User: The target is RlmM, a gammaproteobacterial methyltransferase that modifies the ribose of C2498 in large-subunit ribosomal RNA. The sequence may cover just one domain.

Target: MNKVVLLCRPGFEKECAAEITDKAGKREIFGFARVKENTGYVIYECYQPEDGEKLISELPFSSLIFARQWFVVGELLQHLPPEDRITPIVGMLQGVVEKGGELRVEVADTNESKELMKFCRKFTVPLRAALRDAGVLTHYETPKRPVVHVFFIAPGCCYTGLFART

Starting minibinder: DRLTLEEIKENFEWFIKVFSKRLKEFEKKGNDKKIKKYARFYDYYLKRFFKRNGVDFREFLRLAA

The predicted pose of the binder on its target:
């Protein structure tokens, strides 16, 4: 995976993007930041495959001033059917090498995201069950295993990925 | 998990540079409300950074002197 989602305060996307671009570049992890103002997140897209994982392993999160959380993601899932968002998400996450120990369904913390936050909380329960049945998650929460992230940017659009616990 | 003192100093200097650049941009536009808002968030972020790394800001200034 070559994409890292960074969560930030809305209005500080430029600062978050400048920070990750500079600090990743100092470690020779080159890429570009995708920024949309007031969304509360930044996507750092590395030029090299698998540099997303490398960045999270090599750059200490404690060095990041403007980010409150980050995680590695794959390709954006778009046009998720309102009647079945679970099947496409499970399909994207199948074939992971290591099972996740926890699921986090997340959205950027903005005023515009309140309804999406309610959806994500309700959606987490059936998605966790489906991911357990598909063997993407362990049957019990396992704190030492990676976290499965599902990050919604709109009701039909999400990023998915795995993040090792720090 | 925690940065060394030298790493904290490097990140603090970087933060000051970025913050100074943003303040200059707001001063050019004459936006006093944004200047005050940004200064408040600057203080918040700096405190959070030092707390995350287990270093008191006042003690850091003494040790970095």
């Amino acid at each position: 995976m070559n994409k890292v989602v960074l969560l930030c305060r809305p209005g500080f996307e430029k600062e978050c993007a400048a920070e990750i671009t500079d600090k990743a570049g100092k470690r020779e992890i080159f890429g570009f930041a995708r920024v949309k103002e007031n969304t509360g997140y930044v996507i750092y897209e590395c030029y090299q495959p698998e540099d997303g994982e490398k960045l999270i392993s090599e750059l200490p999160f404690s060095s990041l001033i403007f980010a409150r959380q980050w995680f590695v993601v794959g390709e954006l899932l778009q046009h998720l059917p309102p009647e079945d968002r679970i099947t496409p998400i499970v399909g994207m996450l199948q074939g992971v090498v290591e099972k996740g120990g926890e699921l986090r369904v997340e959205v950027a913390d903005t005023n515009e995201s309140k309804e999406l936050m309610k959806f994500c909380r309700k959606f987490t329960v059936p998605l966790r069950a489906a991911l357990r049945d598909a063997g993407v998650l362990t049957h019990y929460e396992t704190p030492k295993r990676p976290v499965v992230h599902v990050f919604f940017i709109a009701p039909g659009c999400c990023y998915t990925g795995l993040f090792a616990r720090t | 998990d925690r940065l060394t003192l030298e790493e904290i100093k490097e990140n603090f200097e970087w933060f000051i540079k970025v913050f100074s650049k943003r303040l200059k941009e707001f001063e050019k536009k004459g936006n006093d409300k944004k200047i005050k808002k940004y200064a408040r968030f600057y203080d918040y972020y700096l405190k959070r950074f030092f707390k995350r790394n287990g270093v008191d800001f006042r003690e850091f200034l003494r040790l970095a002197a």

What is the site like?

Reply: The target offers hydrophobic side chains at Phe12, Ile65 and Phe66, bordered by Arg9, a helix carrying Glu15, Glu19, Asp22 and Lys23, and the stretch from Pro60 to Leu64. The binder covers this with two helices and its N-terminal loop. All structures and binding effects here are model predictions, and experiments might show something different.

User: What does R48Y do in the first round?

Reply: Computed binding goes down. Binder Arg48, on the second helix, hydrogen bonds to the backbone of target Ile65, while the tyrosine version cannot be placed with confidence. A rigid ring may be a poor substitute for a long, flexible donor. The starting design remains the parent, the best so far on which each swap is made.

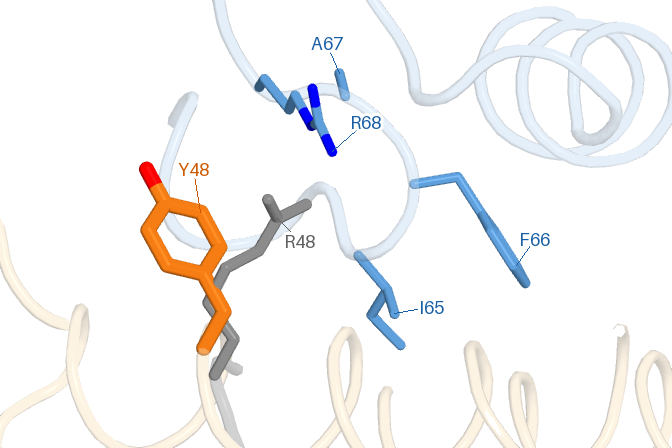
R48Y is shown near target Ile65, Phe66, Ala67 and Arg68, with the old side chain gray, the new one orange and target residues blue. In every panel, a dashed line is a polar contact in that particular model; a bond that most other predictions lack is treated as absent in the text.

User: How about F41I+F49L, on the same helix?

Reply: Computed binding holds about level, so the parent stays. Binder Ile41 lies against target Arg9 and Phe12 as phenylalanine does, but Leu49 only grazes target Ile65, where Phe49 meets both Ser63 and Ile65. Binder Tyr42 gains target Phe12 and Phe66, while binder Trp14 loses target Asp22 and Lys23. Gains and losses may cancel.

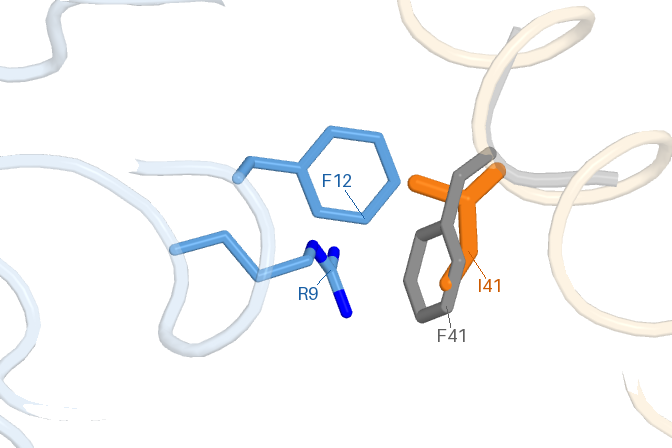
F41I is shown with target Arg9 and Phe12.

User: And F41D?

Reply: It comes out behind in the prediction and is dropped. Binder Phe41 covers target Arg9 and Phe12, whereas the aspartate leaves the binding arrangement uncertain. Despite the nearby arginine, this spot seems to favor nonpolar surface over a negative charge.

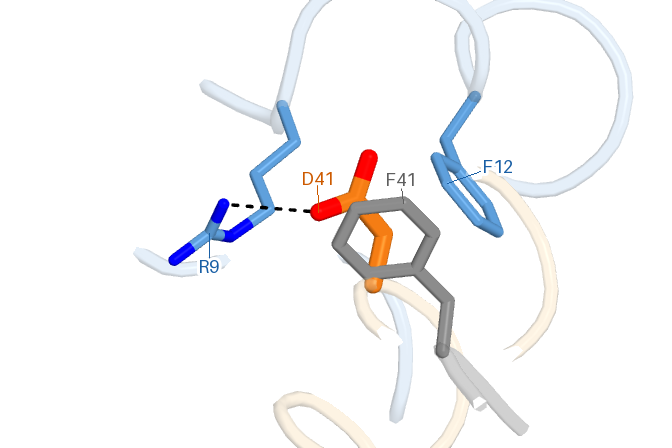
F41D is shown with target Arg9 and Phe12.

User: What happens with Y42F?

Reply: Computed binding goes up, and this becomes the parent. Neither ring at binder position 42 touches the target consistently, and binder Leu3 loses target Ser62, so the contacts don't explain the gain. Removing the hydroxyl might suit the binder's own packing.

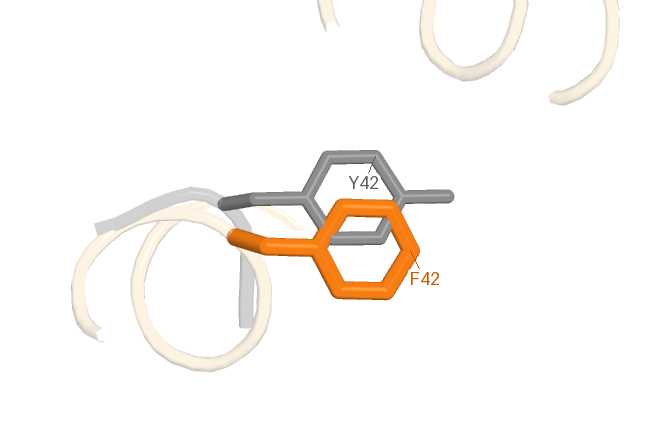
Y42F is shown with no target residue close enough to draw.

User: What about Y44D?

Reply: This swap comes out behind in the prediction. Binder Tyr44 just brushes target Arg9, and aspartate forms a salt bridge with it. Binder Leu3 regains target Ser62, but binder Arg48 and Asn53 lose their hydrogen bonds to target Ile65 and Ser62, respectively. The new charge pair may not repay those losses, and Tyr44 stays.

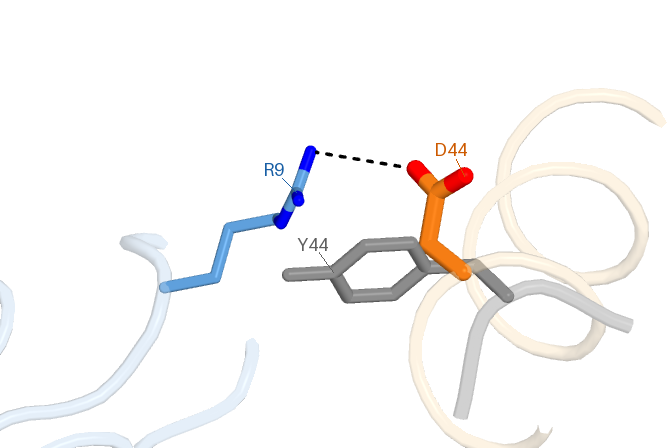
Y44D is shown with target Arg9.

User: How does F41G fare?

Reply: Computed binding goes down, leaving the parent in place. Without its ring, binder position 41 hardly reaches target Arg9 and Phe12. Binder Tyr45 gains hydrogen bonds to the backbone of target Arg9 and Phe66, but Arg48 and Asn53 each lose a hydrogen bond. Glycine probably leaves a gap and may loosen the helix.

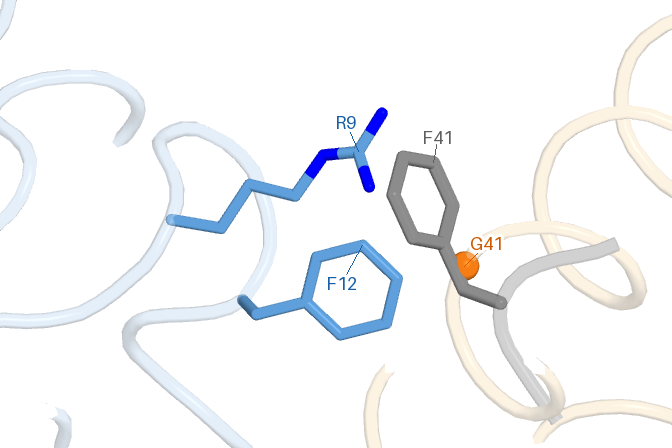
F41G is shown with target Arg9 and Phe12.

User: And F41L+Y44K?

Reply: The pair comes out far behind in the prediction and is discarded. Binder Leu41 keeps contact with target Arg9 and Phe12, Lys44 lacks tyrosine's light touch on Arg9, and binder Asn53 loses contacts with target Ser62. Lysine may be unwelcome near arginine, or leucine may fit poorly; this round cannot separate them.

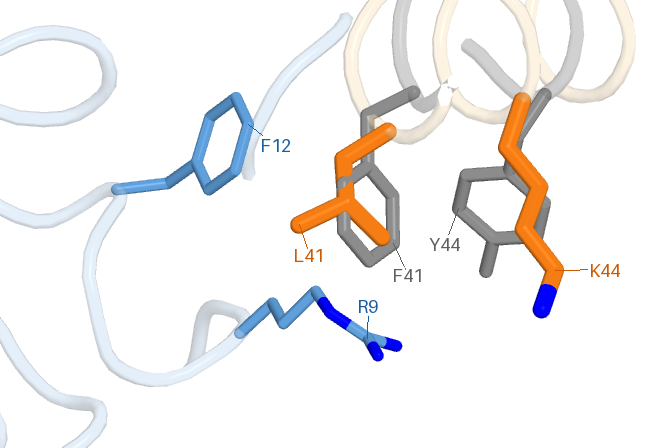
F41L+Y44K is shown with target Arg9 and Phe12.

User: What does R22N+Y38N do?

Reply: Computed binding goes down sharply, so neither is kept. On the first helix, binder Arg22 trades its salt bridge to target Glu15 for an asparagine hydrogen bond. On the second, Tyr38 rests against target Phe12 and hydrogen bonds to Glu15, while Asn38 does neither. Binder Phe19 gains target Phe66, but Phe15, Phe49 and Arg52 lose contacts. The missing ring is a plausible cause, though the swaps come together.

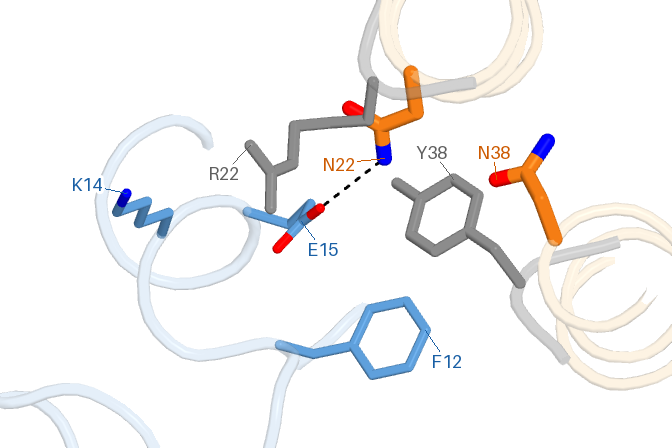
R22N+Y38N is shown with target Phe12, Lys14 and Glu15.

User: How about W14F+V18L, on the first helix?

Reply: In the prediction it comes out far behind, and the parent stands. Binder Trp14 spans target Glu19, Ile65 and Phe66, whereas Phe14 meets Glu19 and Asp22 and leaves the hydrophobic pair. Binder Leu18 leans on target Glu15, where valine only skims Glu15 and Phe66. Binder Arg52 and Asn53 also lose hydrogen bonds. The smaller ring may be too short to bridge the site, but its effect isn't isolated.

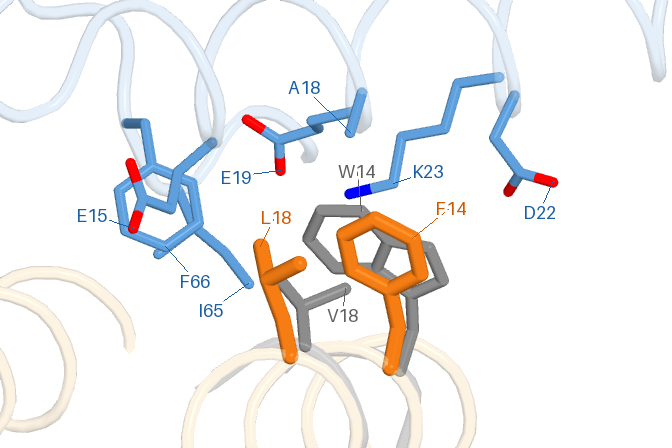
W14F+V18L is shown with target Glu15, Glu19, Asp22, Ile65 and Phe66 among the surrounding residues.

User: And Y38H?

Reply: Computed binding goes down, so tyrosine stays. Binder His38 keeps the contact with target Phe12 and the hydrogen bond to Glu15, but loses tyrosine's snug fit against Glu15. New contacts from binder Lys34 to target Glu37, and from binder Lys37 to target Pro10 and Phe12, apparently don't make up for the smaller ring.

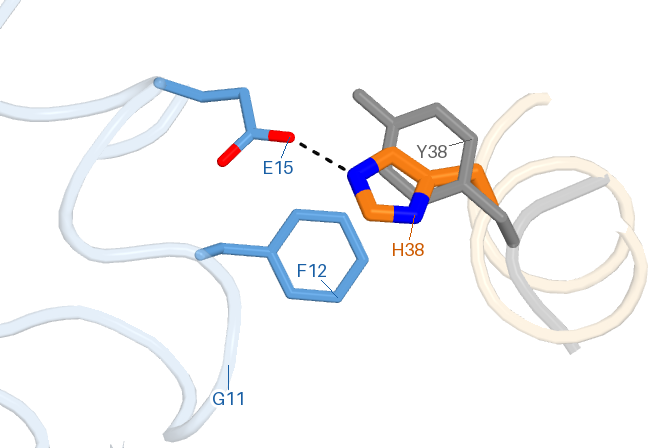
Y38H is shown with target Gly11, Phe12 and Glu15.

User: What about L3V, in the N-terminal loop?

Reply: It comes out behind in the prediction and is set aside. Binder Leu3 reaches target Pro60 and Ser63, but valine reaches only Pro60. Binder Asp1 also loses its backbone hydrogen bond to target Ser62. Leucine's length probably helps seat the loop.

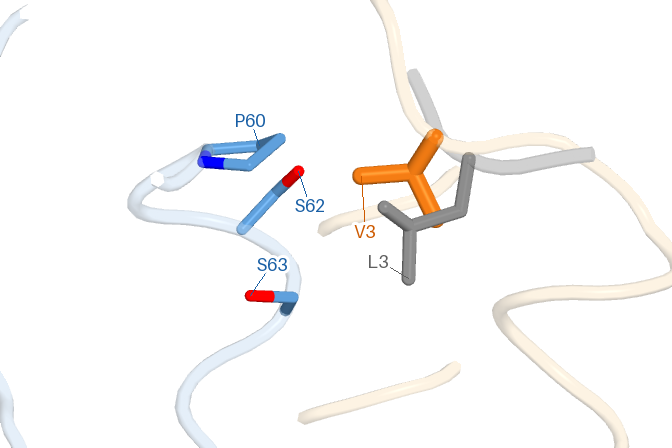
L3V is shown with target Pro60, Ser62 and Ser63.

User: What happens with R22L?

Reply: Computed binding goes up, making this the new parent. Binder Arg22 forms a salt bridge with target Glu15 but also sits near the positive target Lys14. Leucine has no persistent target contact here. Nearer the N-terminus, binder Leu3 regains target Ser62, while Asn53 lies less closely against it. Relief from charge repulsion, with a side chain that favors helices, may outweigh the lost bridge.

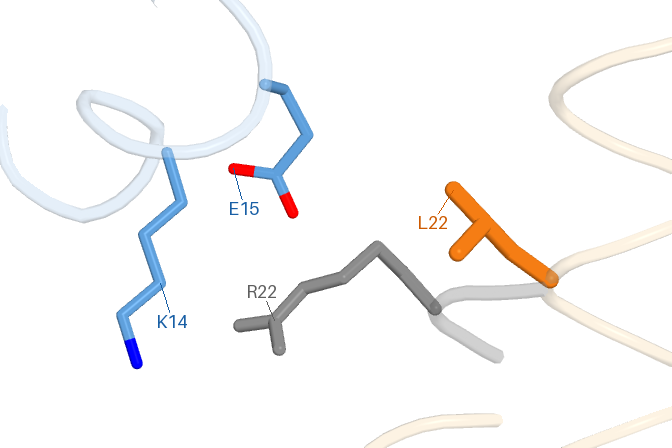
R22L is shown with target Lys14 and Glu15.

User: And Y38S?

Reply: Computed binding goes down a long way, and the swap is dropped. Binder Tyr38 meets target Phe12 and hydrogen bonds to Glu15; with serine, no reliable placement emerges. A hydroxyl on so short a side chain presumably cannot replace the ring, which fits the histidine and asparagine rounds.

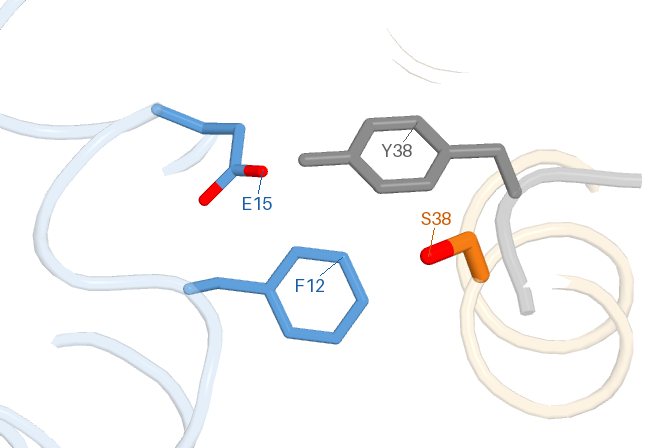
Y38S is shown with target Phe12 and Glu15.

User: How does V18L+F41G fare?

Reply: This pair comes out behind in the prediction, so the parent is unchanged. Binder Leu18 reaches target Phe66, which Val18 does not reliably do. Gly41, however, loses target Arg9 and scarcely meets Phe12, and Arg48 and Asn53 again lose hydrogen bonds. The resemblance to F41G alone points to the glycine.

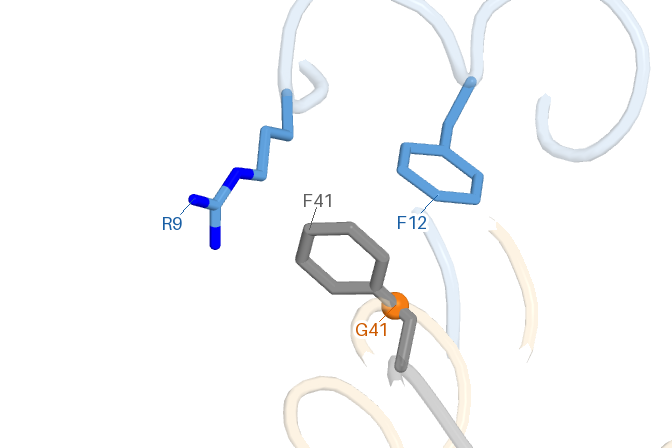
F41G is shown with target Arg9 and Phe12.

User: What does D1S+V18L do?

Reply: It comes out ahead in the prediction and becomes the parent. Binder Ser1 keeps aspartate's backbone hydrogen bond to target Ser62, and Leu18 adds contact with target Phe66. Extra hydrophobic cover is a reasonable explanation, but removing the charge could also matter, and neither swap is tested alone.

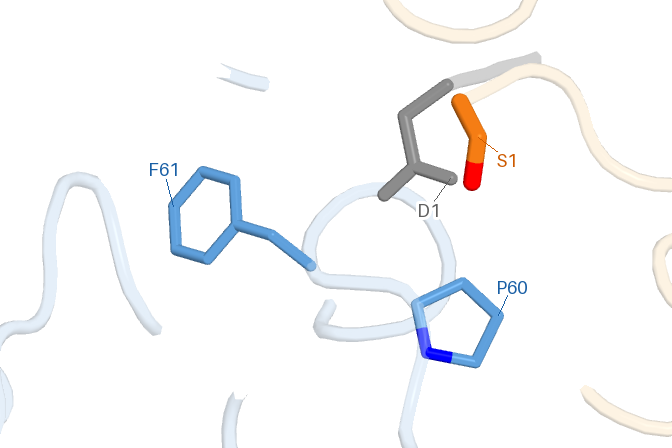
D1S is shown with target Pro60 and Phe61.

User: How about K37S?

Reply: Computed binding goes down, and lysine stays. Binder Lys37, on the second helix, lies against target Phe12, a contact serine fails to hold. Lysine's long hydrocarbon stem probably helps cover that ring.

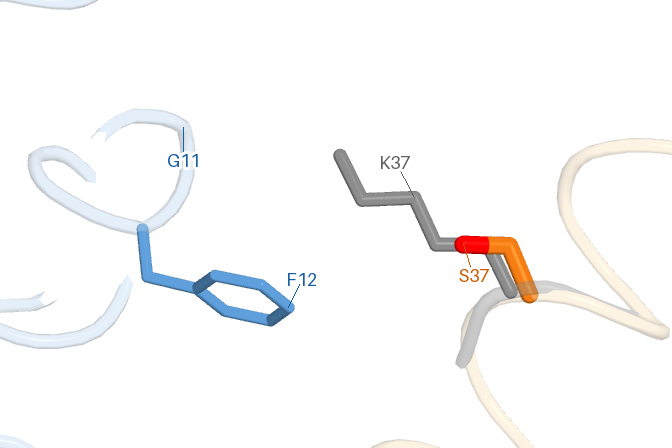
K37S is shown with target Gly11 and Phe12.

User: And W14F+F15A?

Reply: Computed binding goes down steeply, and both are dropped. Binder Phe14 still meets target Glu19 and Lys23, but gives up Ile65, Phe66 and tryptophan's hydrogen bond to Asp22. Binder Ala15 keeps target Ile65 but loses Phe66, and Arg52 loses its hydrogen bond to target Ala67. Uncovering the hydrophobic patch is the likely cost, though each swap's share is unknown.

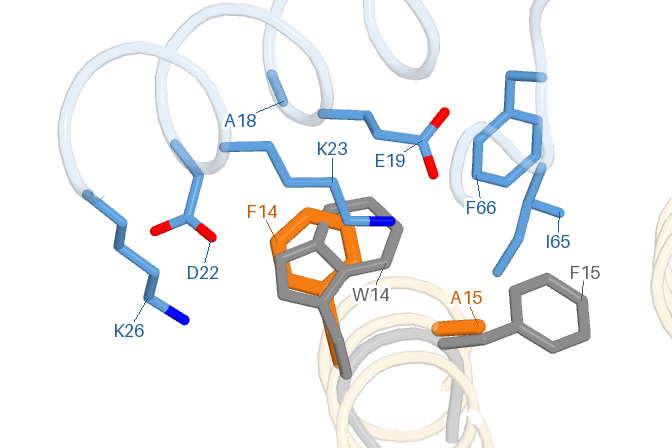
W14F+F15A is shown with target Glu19, Asp22, Lys23, Ile65 and Phe66 among the surrounding residues.

User: Which design is best overall?

Reply: The one carrying D1S+V18L+R22L+Y42F. It comes out far ahead of the start in the prediction, with a confidently modelled interface in which binder Leu22 now touches target Glu15.

Final binder: SRLTLEEIKENFEWFIKLFSKLLKEFEKKGNDKKIKKYARFFDYYLKRFFKRNGVDFREFLRLAA

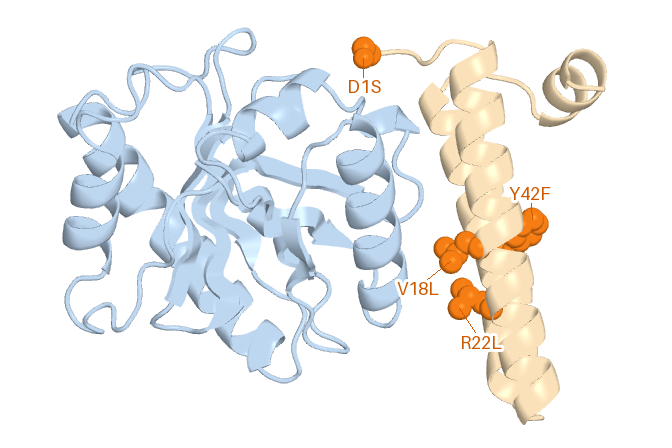
The final complex is shown with the target pale blue, the binder pale orange and the side chains that differ from the start as orange spheres.

User: What does this target want from a binder?

Reply: The predictions favor broad hydrophobic cover of target Phe12, Ile65 and Phe66, supplied by binder Trp14, Phe15, Leu18, Tyr45 and Phe49 together with Lys37, Tyr38 and Phe41. Positions 14 and 38 seem to suit large rings that also hydrogen bond, to target Asp22 and Glu15 respectively. Position 41 favors nonpolar bulk, with isoleucine tolerated alongside F49L, and position 37 a long side chain.

At the rim, they favor binder Leu3 against target Pro60 and Ser63, leucine over arginine at binder position 22, and phenylalanine at 42. Binder Arg48, Arg52 and Asn53 hydrogen bond to the target backbone between Ser62 and Ala67, and Asn11 to target Lys23.

They argue against shrinking the side chains at binder positions 3, 37 and 38, pairing W14F with other changes on its helix as tried here, putting glycine at 41 or tyrosine at 48, and placing aspartate at 41 or 44 near target Arg9. A salt bridge alone does not ensure better predicted binding.